One glutamate, on a loop just past the end of a helix, sits ringed by basic and aromatic antibody side chains. It belongs to an acidic, mostly helical patch on the target, a putative pterin-4-alpha-carbinolamine dehydratase from Vulcanisaeta. All structures and outcomes here are model predictions, untested by experiment.

Target: MPLTREEVIKSLPQGWRLEGNYIVRELEFKEFMDCINFINELAQIAEAEEHHPDMIITWKHLTLRLTTHDEGGITQLDIEMARKINELISRWQGKIQSQK

Starting antibody Fv, numbered sequentially along each chain: VH: EVQLVESGGGLVQPGGSLRLSCAASGFTSSYRFVHWVRQSPGKGLEWVARIKYDGEFTRYADSVKGRFTISADTSKNTAYLQMNSLRAEDTAIYYCSRNNRNLLTLMQYWGQGTLVTVSS VL: DIQMTQSPILLSASVGDRVTITCRASQDILSFVAWYQQRTNGSPRLLIYSASRLQSGVPSRFSGSRSGTDFTLTISSLQPEDIADYYCQQTFRTLFTFGAGTKVEIK

Here is the predicted structure of the unmutated complex.
């Protein structure tokens, strides 16, 4: 069941923003291959959970977008996935150029 | 109240087949995954298989791949484990488990288990 | 495959004691760990998920923590109803491996 806008804002993990029916995180890596290697690790988590963010890569810039399509909005599943992605990001801090 | 009930266990000879059922009742929301987990004195708890709610995505432990098939009938709120080519090492209590649709992979709810014995 | 090495195998303690059970993952699994309780003749019951988050309806004397690849389940004050087997599980990827278990008994 989708969360309300207020529930999303209250639960939003650090570094993620609400954007329509998505929560969004943007990252810039130091090198293109750092971004690719990060995506490969993220893909393993997404496969284990059978829940896949949109992954939009432009050179070394990565945009991640989460929603639950079959619920028609953002659910607690998206919030939990974003928290796990933040744990992965923490392991990659030395490879990330900027988080603004 | 929510309940999962496994059935279909029993005594079977090596090479035989059994079909286990996991019937759910009392749930007000759908599940995200149903899992089968088995427990034996020698190996403890061992994950066997899972199926996602829509019935399209399945995963299996290497030890059962090709022999076991997980399926679900969402209209009956029931999941199944078809076990073929059974071996002595498949002897275990088989539990089903499920989670709330809106959570990551968890084994929140468990049934009581059904015993499968594979012996000559 | 990810192995989960659980210790101790057997733990004897008195009512009121602080009890600690540990589980070590063979590789980095972030915080993808769950803990289960199984009483005699019972089914597993989820206690902790994501290493430290308490499942609804579980008493607050149970807690979980992580240090690197070491994970800990703590019972702050052991109660008679806590006599059970306890299992950790990695939930990071298939095969979602369980630890071998810890039997907790009252001395």
């Amino acid at each position: 069941m989708p969360l309300t806008r207020e529930e999303v804002i209250k639960s939003l993990p650090q570094g993620w923003r609400l954007e329509g029916n998505y929560i969004v995180r943007e990252l810039e890596f130091k090198e293109f291959m750092d971004c690719i290697n990060f995506i490969n690790e993220l893909a393993q988590i997404a496969e284990a959970e059978e829940h896949h963010p949109d992954m939009i890569i432009t050179w070394k810039h990565l945009t991640l977008r989460l929603t639950t399509h079959d619920e028609g909005g953002i659910t607690q599943l998206d919030i939990e996935m974003a928290r796990k992605i933040n744990e992965l990001i923490s392991r990659w801090q030395g490879k990330i150029q900027s988080q603004k | 109240e929510v309940q999962l009930v496994e059935s279909g266990g029993g005594l079977v000879q090596p090479g035989g087949s059994l079909r286990l059922s996991c019937a759910a009742s009392g749930f007000t929301s759908s599940y995200r995954f149903v899992h089968w987990v088995r427990q034996s004195p020698g190996k403890g708890l061992e994950w066997v298989a899972r199926i996602k709610y829509d019935g399209e995505f399945t995963r299996y432990a290497d030890s059962v791949k090709g022999r076991f098939t997980i399926s679900a009938d969402t209209s009956k709120n029931t999941a199944y484990l078809q076990m073929n080519s059974l071996r002595a090492e498949d002897t275990a209590i088989y539990y089903c488990s499920r989670n709330n649709r809106n959570l990551l992979t968890l084994m929140q709810y468990w049934g009581q288990g059904t015993l499968v014995t594979v012996s000559s | 495959d990810i192995q989960m090495t659980q210790s101790p195998i057997l733990l004897s303690a008195s009512v009121g004691d602080r009890v600690t059970i540990t589980c070590r993952a063979s590789q980095d699994i972030l915080s993808f760990v769950a803990w289960y309780q199984q009483r005699t003749n019972g089914s597993p019951r989820l206690l902790i998920y994501s290493a430290s988050r308490l499942q609804s309806g579980v008493p607050s004397r149970f807690s979980g923590s992580r240090s690197g690849t070491d994970f800990t389940l703590t019972i702050s004050s052991l109660q008679p109803e806590d006599i059970a087997d306890y299992y950790c599980q990695q939930t990071f990827r298939t095969l979602f491996t369980f630890g071998a278990g810890t039997k907790v008994e009252i001395k």

That glutamate is target E50. The heavy chain covers it and its neighbors E47 to E49, while the light chain lies across target I45 and the helix carrying K84, E87 and R91.

The first mutant is heavy-chain L104->R/T105->S, in CDR-H3. L104 rests against target E49, L77, E80 and K84, and T105 hydrogen-bonds to E49. By the model's reckoning, this variant is a stronger binder than the starting design, and it becomes the running best. R104 still leans on E49 and L77 but adds hydrogen bonds to E49 and the E50 backbone, while S105 keeps the threonine's bonds. A hydrogen-bond donor probably suits this acidic spot better than leucine, though neither edit is tested alone.

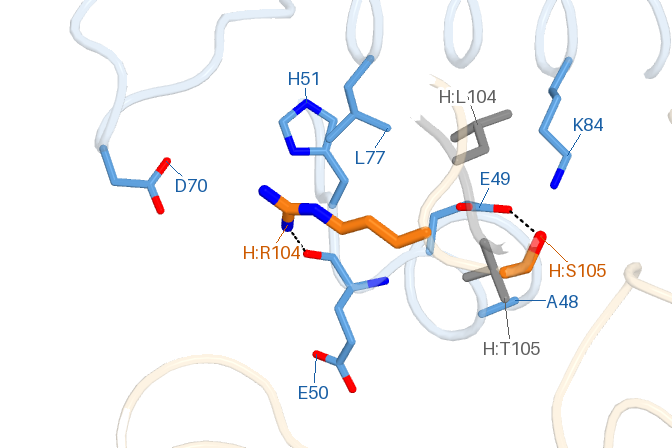
Heavy-chain L104->R/T105->S near target E49, E50 and L77, with old side chains gray, new ones orange and target residues blue. Only one of the repeated predictions is pictured each time, with dashes for its possible hydrogen bonds; only those that persist from model to model count as bonds in the text.

Next comes heavy-chain S105->Y with light-chain S31->Y/R53->E/F96->I. The serines hydrogen-bond to target E49 and E87 respectively, R53 pairs with E80, and F96 lies against A48. This set is likely a major setback. The model cannot place the antibody reliably, so new contacts are unknown. Bulky rings may crowd both serine sites, and a glutamate may repel target E80.

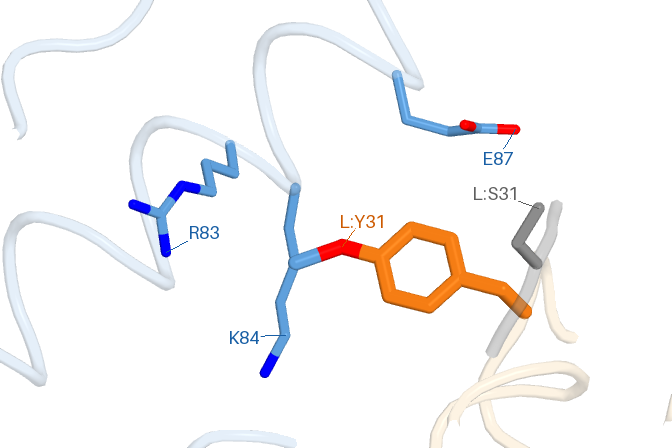
Light-chain S31->Y beside target R83, K84 and E87.

Heavy-chain R50->Y/K52->A comes with light-chain F92->D. R50 forms a salt bridge with target E50 and bonds to the backbone of E47 and A48, K52 currently has no stable partner, and F92 covers I45. Relative to the running best, the edits seem to strongly disfavor complex formation. No dependable pose emerges. Removing positive charges and adding a negative one plausibly works against so acidic a surface.

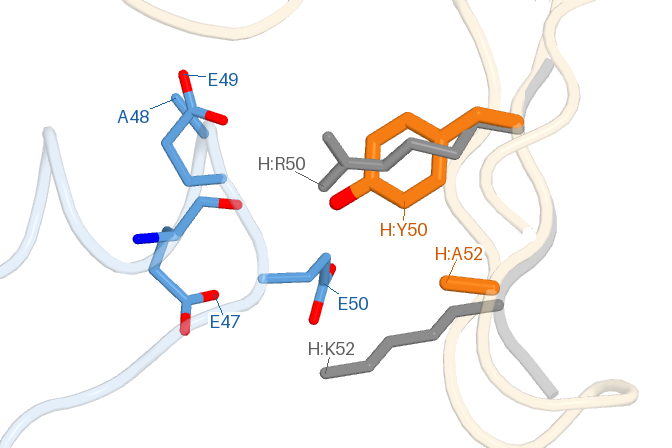
Heavy-chain R50->Y/K52->A, overlaid on the earlier pose, near target E47 to E50.

Heavy-chain F33->L/S105->R is joined by light-chain F32->W/R53->T. F33 touches target E50, S105 bonds to E49, F32 spans I45 and K84, and R53 pairs with E80. If we introduce these edits, what we expect to see is much looser binding. The docking is too uncertain to read. Arginine complements glutamate in charge, but may be too long for heavy-chain position 105.

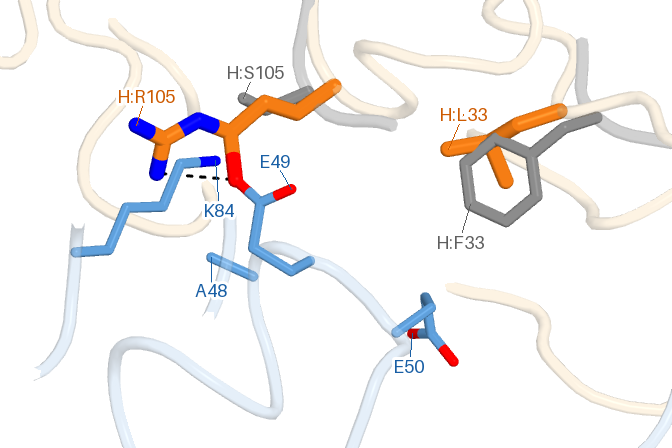
Heavy-chain S105->R/F33->L near target A48, E49, E50 and K84.

Heavy-chain Y53->H/R104->N is paired with light-chain D28->L/F32->L. Y53 bonds to target D70, R104 to E49 and E50, and D28 pairs with R91, while F32 spans I45 and K84. What this variant does to predicted binding is essentially nothing, so the running best stays. The D70 bond, R91 salt bridge and I45 contact go, but N104 bonds to the E49 backbone, and heavy-chain R32 gains a salt bridge with target E71. The losses may be minor or offset.

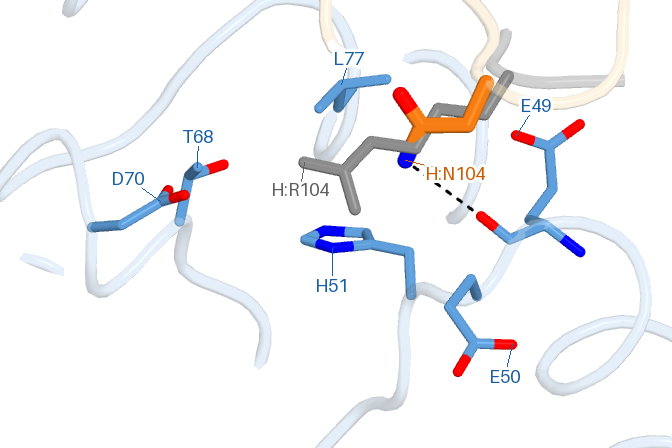
Heavy-chain R104->N among target E49, E50, D70 and L77.

In heavy-chain D54->K/L103->S/M107->F, only L103 has steady target contacts, against E49, E80 and K84. The computed verdict is improved binding, and the edits are carried forward. S103 hydrogen-bonds to target E49, although heavy-chain S105 loses its backbone bond there. K54 and F107 make no lasting contact. The new hydroxyl may help, as may the more positive overall charge, but their shares cannot be separated.

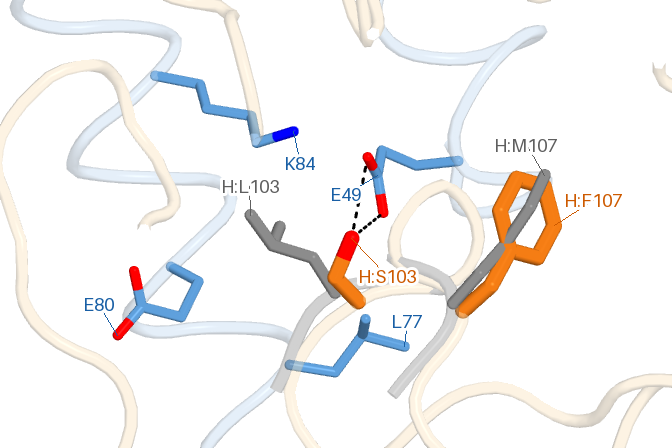
Heavy-chain L103->S/M107->F, shown with target E49, L77, E80 and K84.

Heavy-chain R104->F goes with light-chain F92->N. The arginine bonds to target E49 and E50, and the phenylalanine covers I45. By the model's reckoning, this variant is a weaker binder than the running best. The pose shifts. F104 lies against target E49, L77, E80, M81 and K84 without hydrogen bonding, heavy-chain S103 and S105 release E49, and N92 only grazes I45. Broader packing apparently fails to repay the lost bonds and the lost cover over I45.

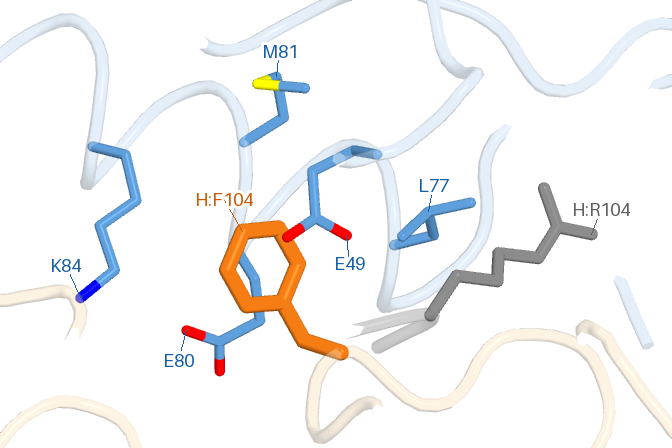
Heavy-chain R104->F near target E49, L77, E80, M81 and K84, with the old binder overlaid on the new pose.

Heavy-chain F57->N/S105->Y comes with light-chain T91->Y/T94->I. S105 bonds to target E49, while the others only brush the stretch from E47 to E50. The combination is likely a large setback. Y105 makes no hydrogen bond, the other new residues stay marginal, and heavy-chain R50 loses its hold on the target backbone. The two tyrosines may wedge the central contacts apart.

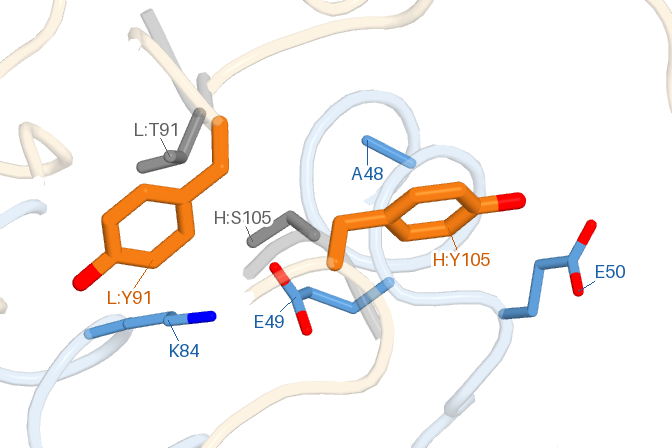
Heavy-chain S105->Y and light-chain T91->Y near target A48, E49, E50 and K84.

Heavy-chain F33->M/R101->E is combined with light-chain F92->Y/T94->I. F33 touches target E50, R101 now reaches M1, F92 covers I45, and T94 skims E47 and A48. Relative to the running best, these edits seem to favor complex formation, and they are kept. Y92 retains the I45 contact and adds a hydrogen bond to target E41. M33 still meets E50, while E101 and I94 hardly engage. The tyrosine hydroxyl is the most visible explanation, though it is not isolated.

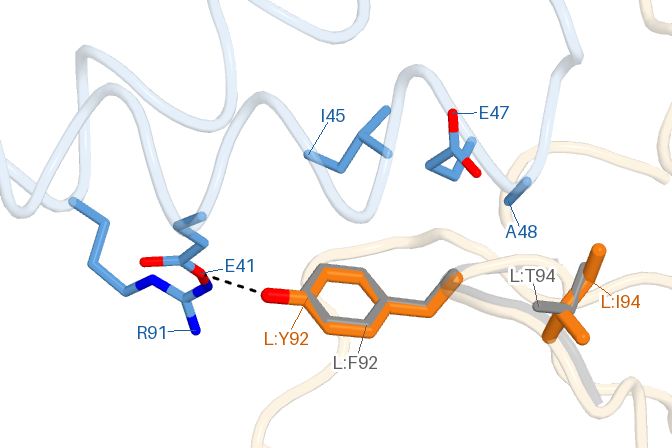
Light-chain F92->Y/T94->I near target E41, I45, E47 and A48.

Heavy-chain R50->Y/R104->Y is joined by light-chain S31->N. The arginines grip target E47 through E50, and S31 bonds to E87. If we introduce these edits, the model expects far looser binding. Y50 hydrogen-bonds to E50, but the salt bridge and the bonds to the E47 and A48 backbone are gone. Y104 keeps its backbone bond to E49 but loses the bond to E50, and N31 merely rests on E87. Losing charge and hydrogen bonds together probably accounts for the drop.

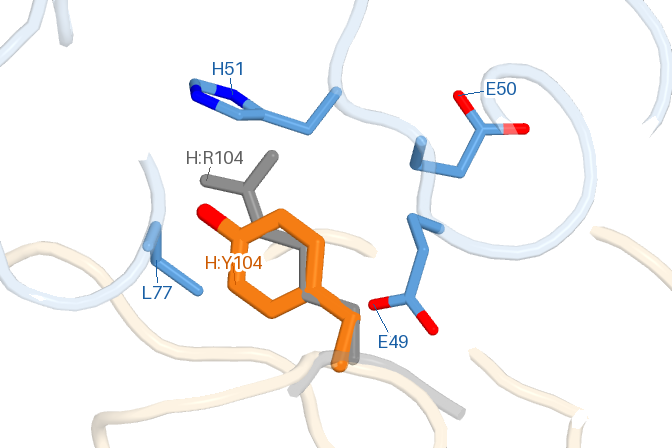
Heavy-chain R104->Y beside target E49, E50, H51 and L77.

Heavy-chain S29->G/S30->T changes CDR-H1 residues that scarcely reach target E71. What this variant does to modelled binding is next to nothing, and it is not kept. T30 settles against E71 and bonds to it through its backbone, while G29 stays marginal. An extra contact at this rim seems worth little.

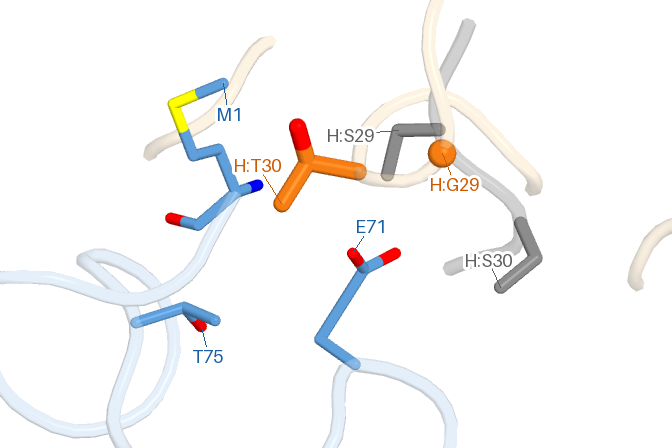
Heavy-chain S30->T/S29->G near target M1, E71 and T75, with the old binder overlaid on the new pose.

Heavy-chain Y31->G is paired with light-chain R93->L. Y31 lies against target E71, and R93 against Q44. The predicted verdict is essentially unchanged binding, so the running best stands. G31 gives up E71, L93 keeps Q44, and light-chain Y92 gains packing against target E41. Neither original side chain appears essential.

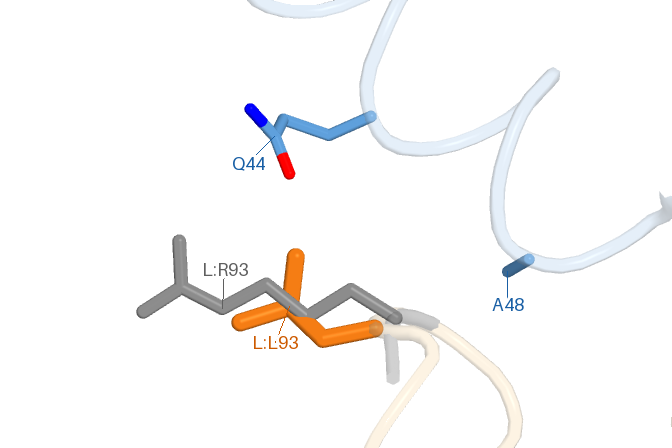
Light-chain R93->L beside target Q44 and A48.

Heavy-chain R104->H comes with light-chain F32->V. R104 bonds to target E49 and E50, and F32 spans I45 and K84. By the model's reckoning, this variant is about as good a binder as the running best, which stays. H104 bonds to the backbone of both glutamates and still touches L77, while V32 keeps only K84. Together with the asparagine result, this suggests that hydrogen bonding to the target backbone matters more at heavy-chain 104 than a full positive charge.

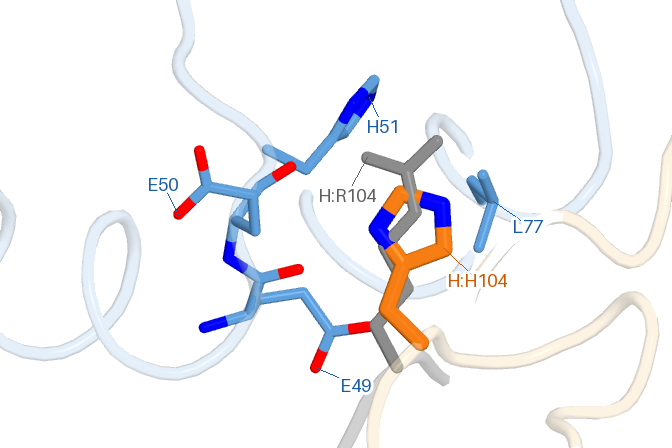
Heavy-chain R104->H beside target E49, E50, H51 and L77.

Heavy-chain S105->V goes with light-chain L30->Y. S105 bonds to target E49, and L30 nestles against E87, L88 and R91. The pair is likely a severe setback. Y30 keeps those neighbors and bonds to target E41, but the pose moves, V105 has no stable contact, and heavy-chain S103 also loses E49. Valine is about the size of the original threonine, so the missing hydroxyl is a suspect, although the larger Y30 could also drive the shift.

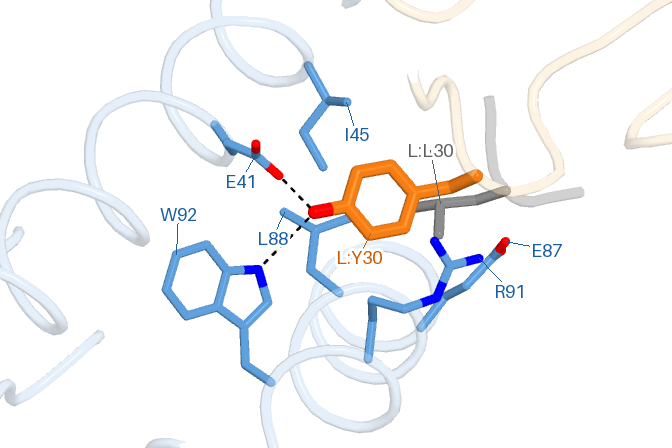
Light-chain L30->Y among target E41, I45, E87, L88 and R91.

Heavy-chain R59->T/S105->N is combined with light-chain L30->Q. R59 forms salt bridges with target E47 and E50, S105 bonds to E49, and L30 lies against E87, L88 and R91. Relative to the running best, these edits seem to sharply disfavor complex formation. No trustworthy pose is found. Threonine cannot replace the salt bridges, and the other edits disturb established contacts, so any of them could contribute.

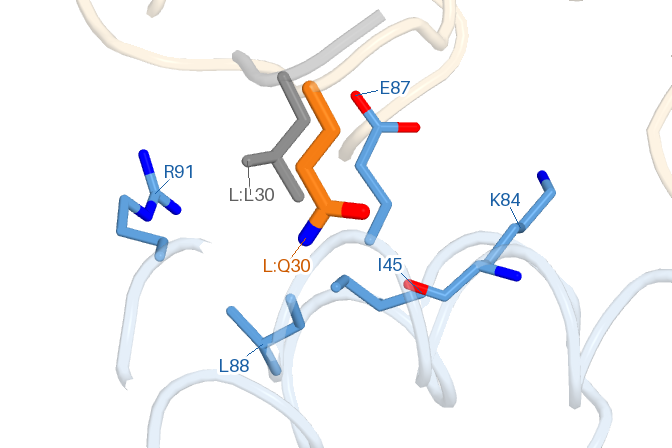
Light-chain L30->Q, overlaid on the earlier pose, near target E87, L88 and R91.

The best design overall carries heavy-chain F33->M/D54->K/R101->E/L103->S/L104->R/T105->S/M107->F and light-chain F92->Y/T94->I. It is predicted to bind far better than the start, with a confidently modelled interface.

Final design: VH: EVQLVESGGGLVQPGGSLRLSCAASGFTSSYRMVHWVRQSPGKGLEWVARIKYKGEFTRYADSVKGRFTISADTSKNTAYLQMNSLRAEDTAIYYCSRNNENSRSLFQYWGQGTLVTVSS VL: DIQMTQSPILLSASVGDRVTITCRASQDILSFVAWYQQRTNGSPRLLIYSASRLQSGVPSRFSGSRSGTDFTLTISSLQPEDIADYYCQQTYRILFTFGAGTKVEIK

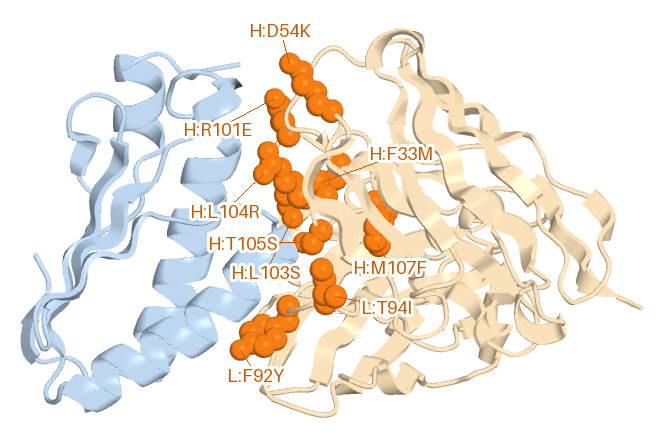
The final complex, with the target pale blue, the binder pale orange and side chains that differ from the start as orange spheres.

Since edits always come in groups, each positional preference is an inference. The predictions favor a polar grip on target E47 through E50: arginines at heavy-chain 50 and 59, small hydroxyl side chains at 103 and 105 facing E49, and a residue at 104 that can bond to the target backbone, with arginine, histidine and asparagine faring comparably. On the light chain, they favor tyrosine at 92 to cover target I45 and reach E41, leucine at 30 against L88, serine at 31 for E87, and arginine at 53 for E80. Heavy-chain 29 to 31 and light-chain 28 and 93 look tolerant, and light-chain 32 accepts smaller hydrophobic residues.

The predictions disfavor stripping the arginines that pair with target E50, placing phenylalanine or tyrosine at heavy-chain 104, or giving up the ring at light-chain 92. Most consistently, every mutant with something other than serine or threonine at heavy-chain 105 is predicted to bind far worse.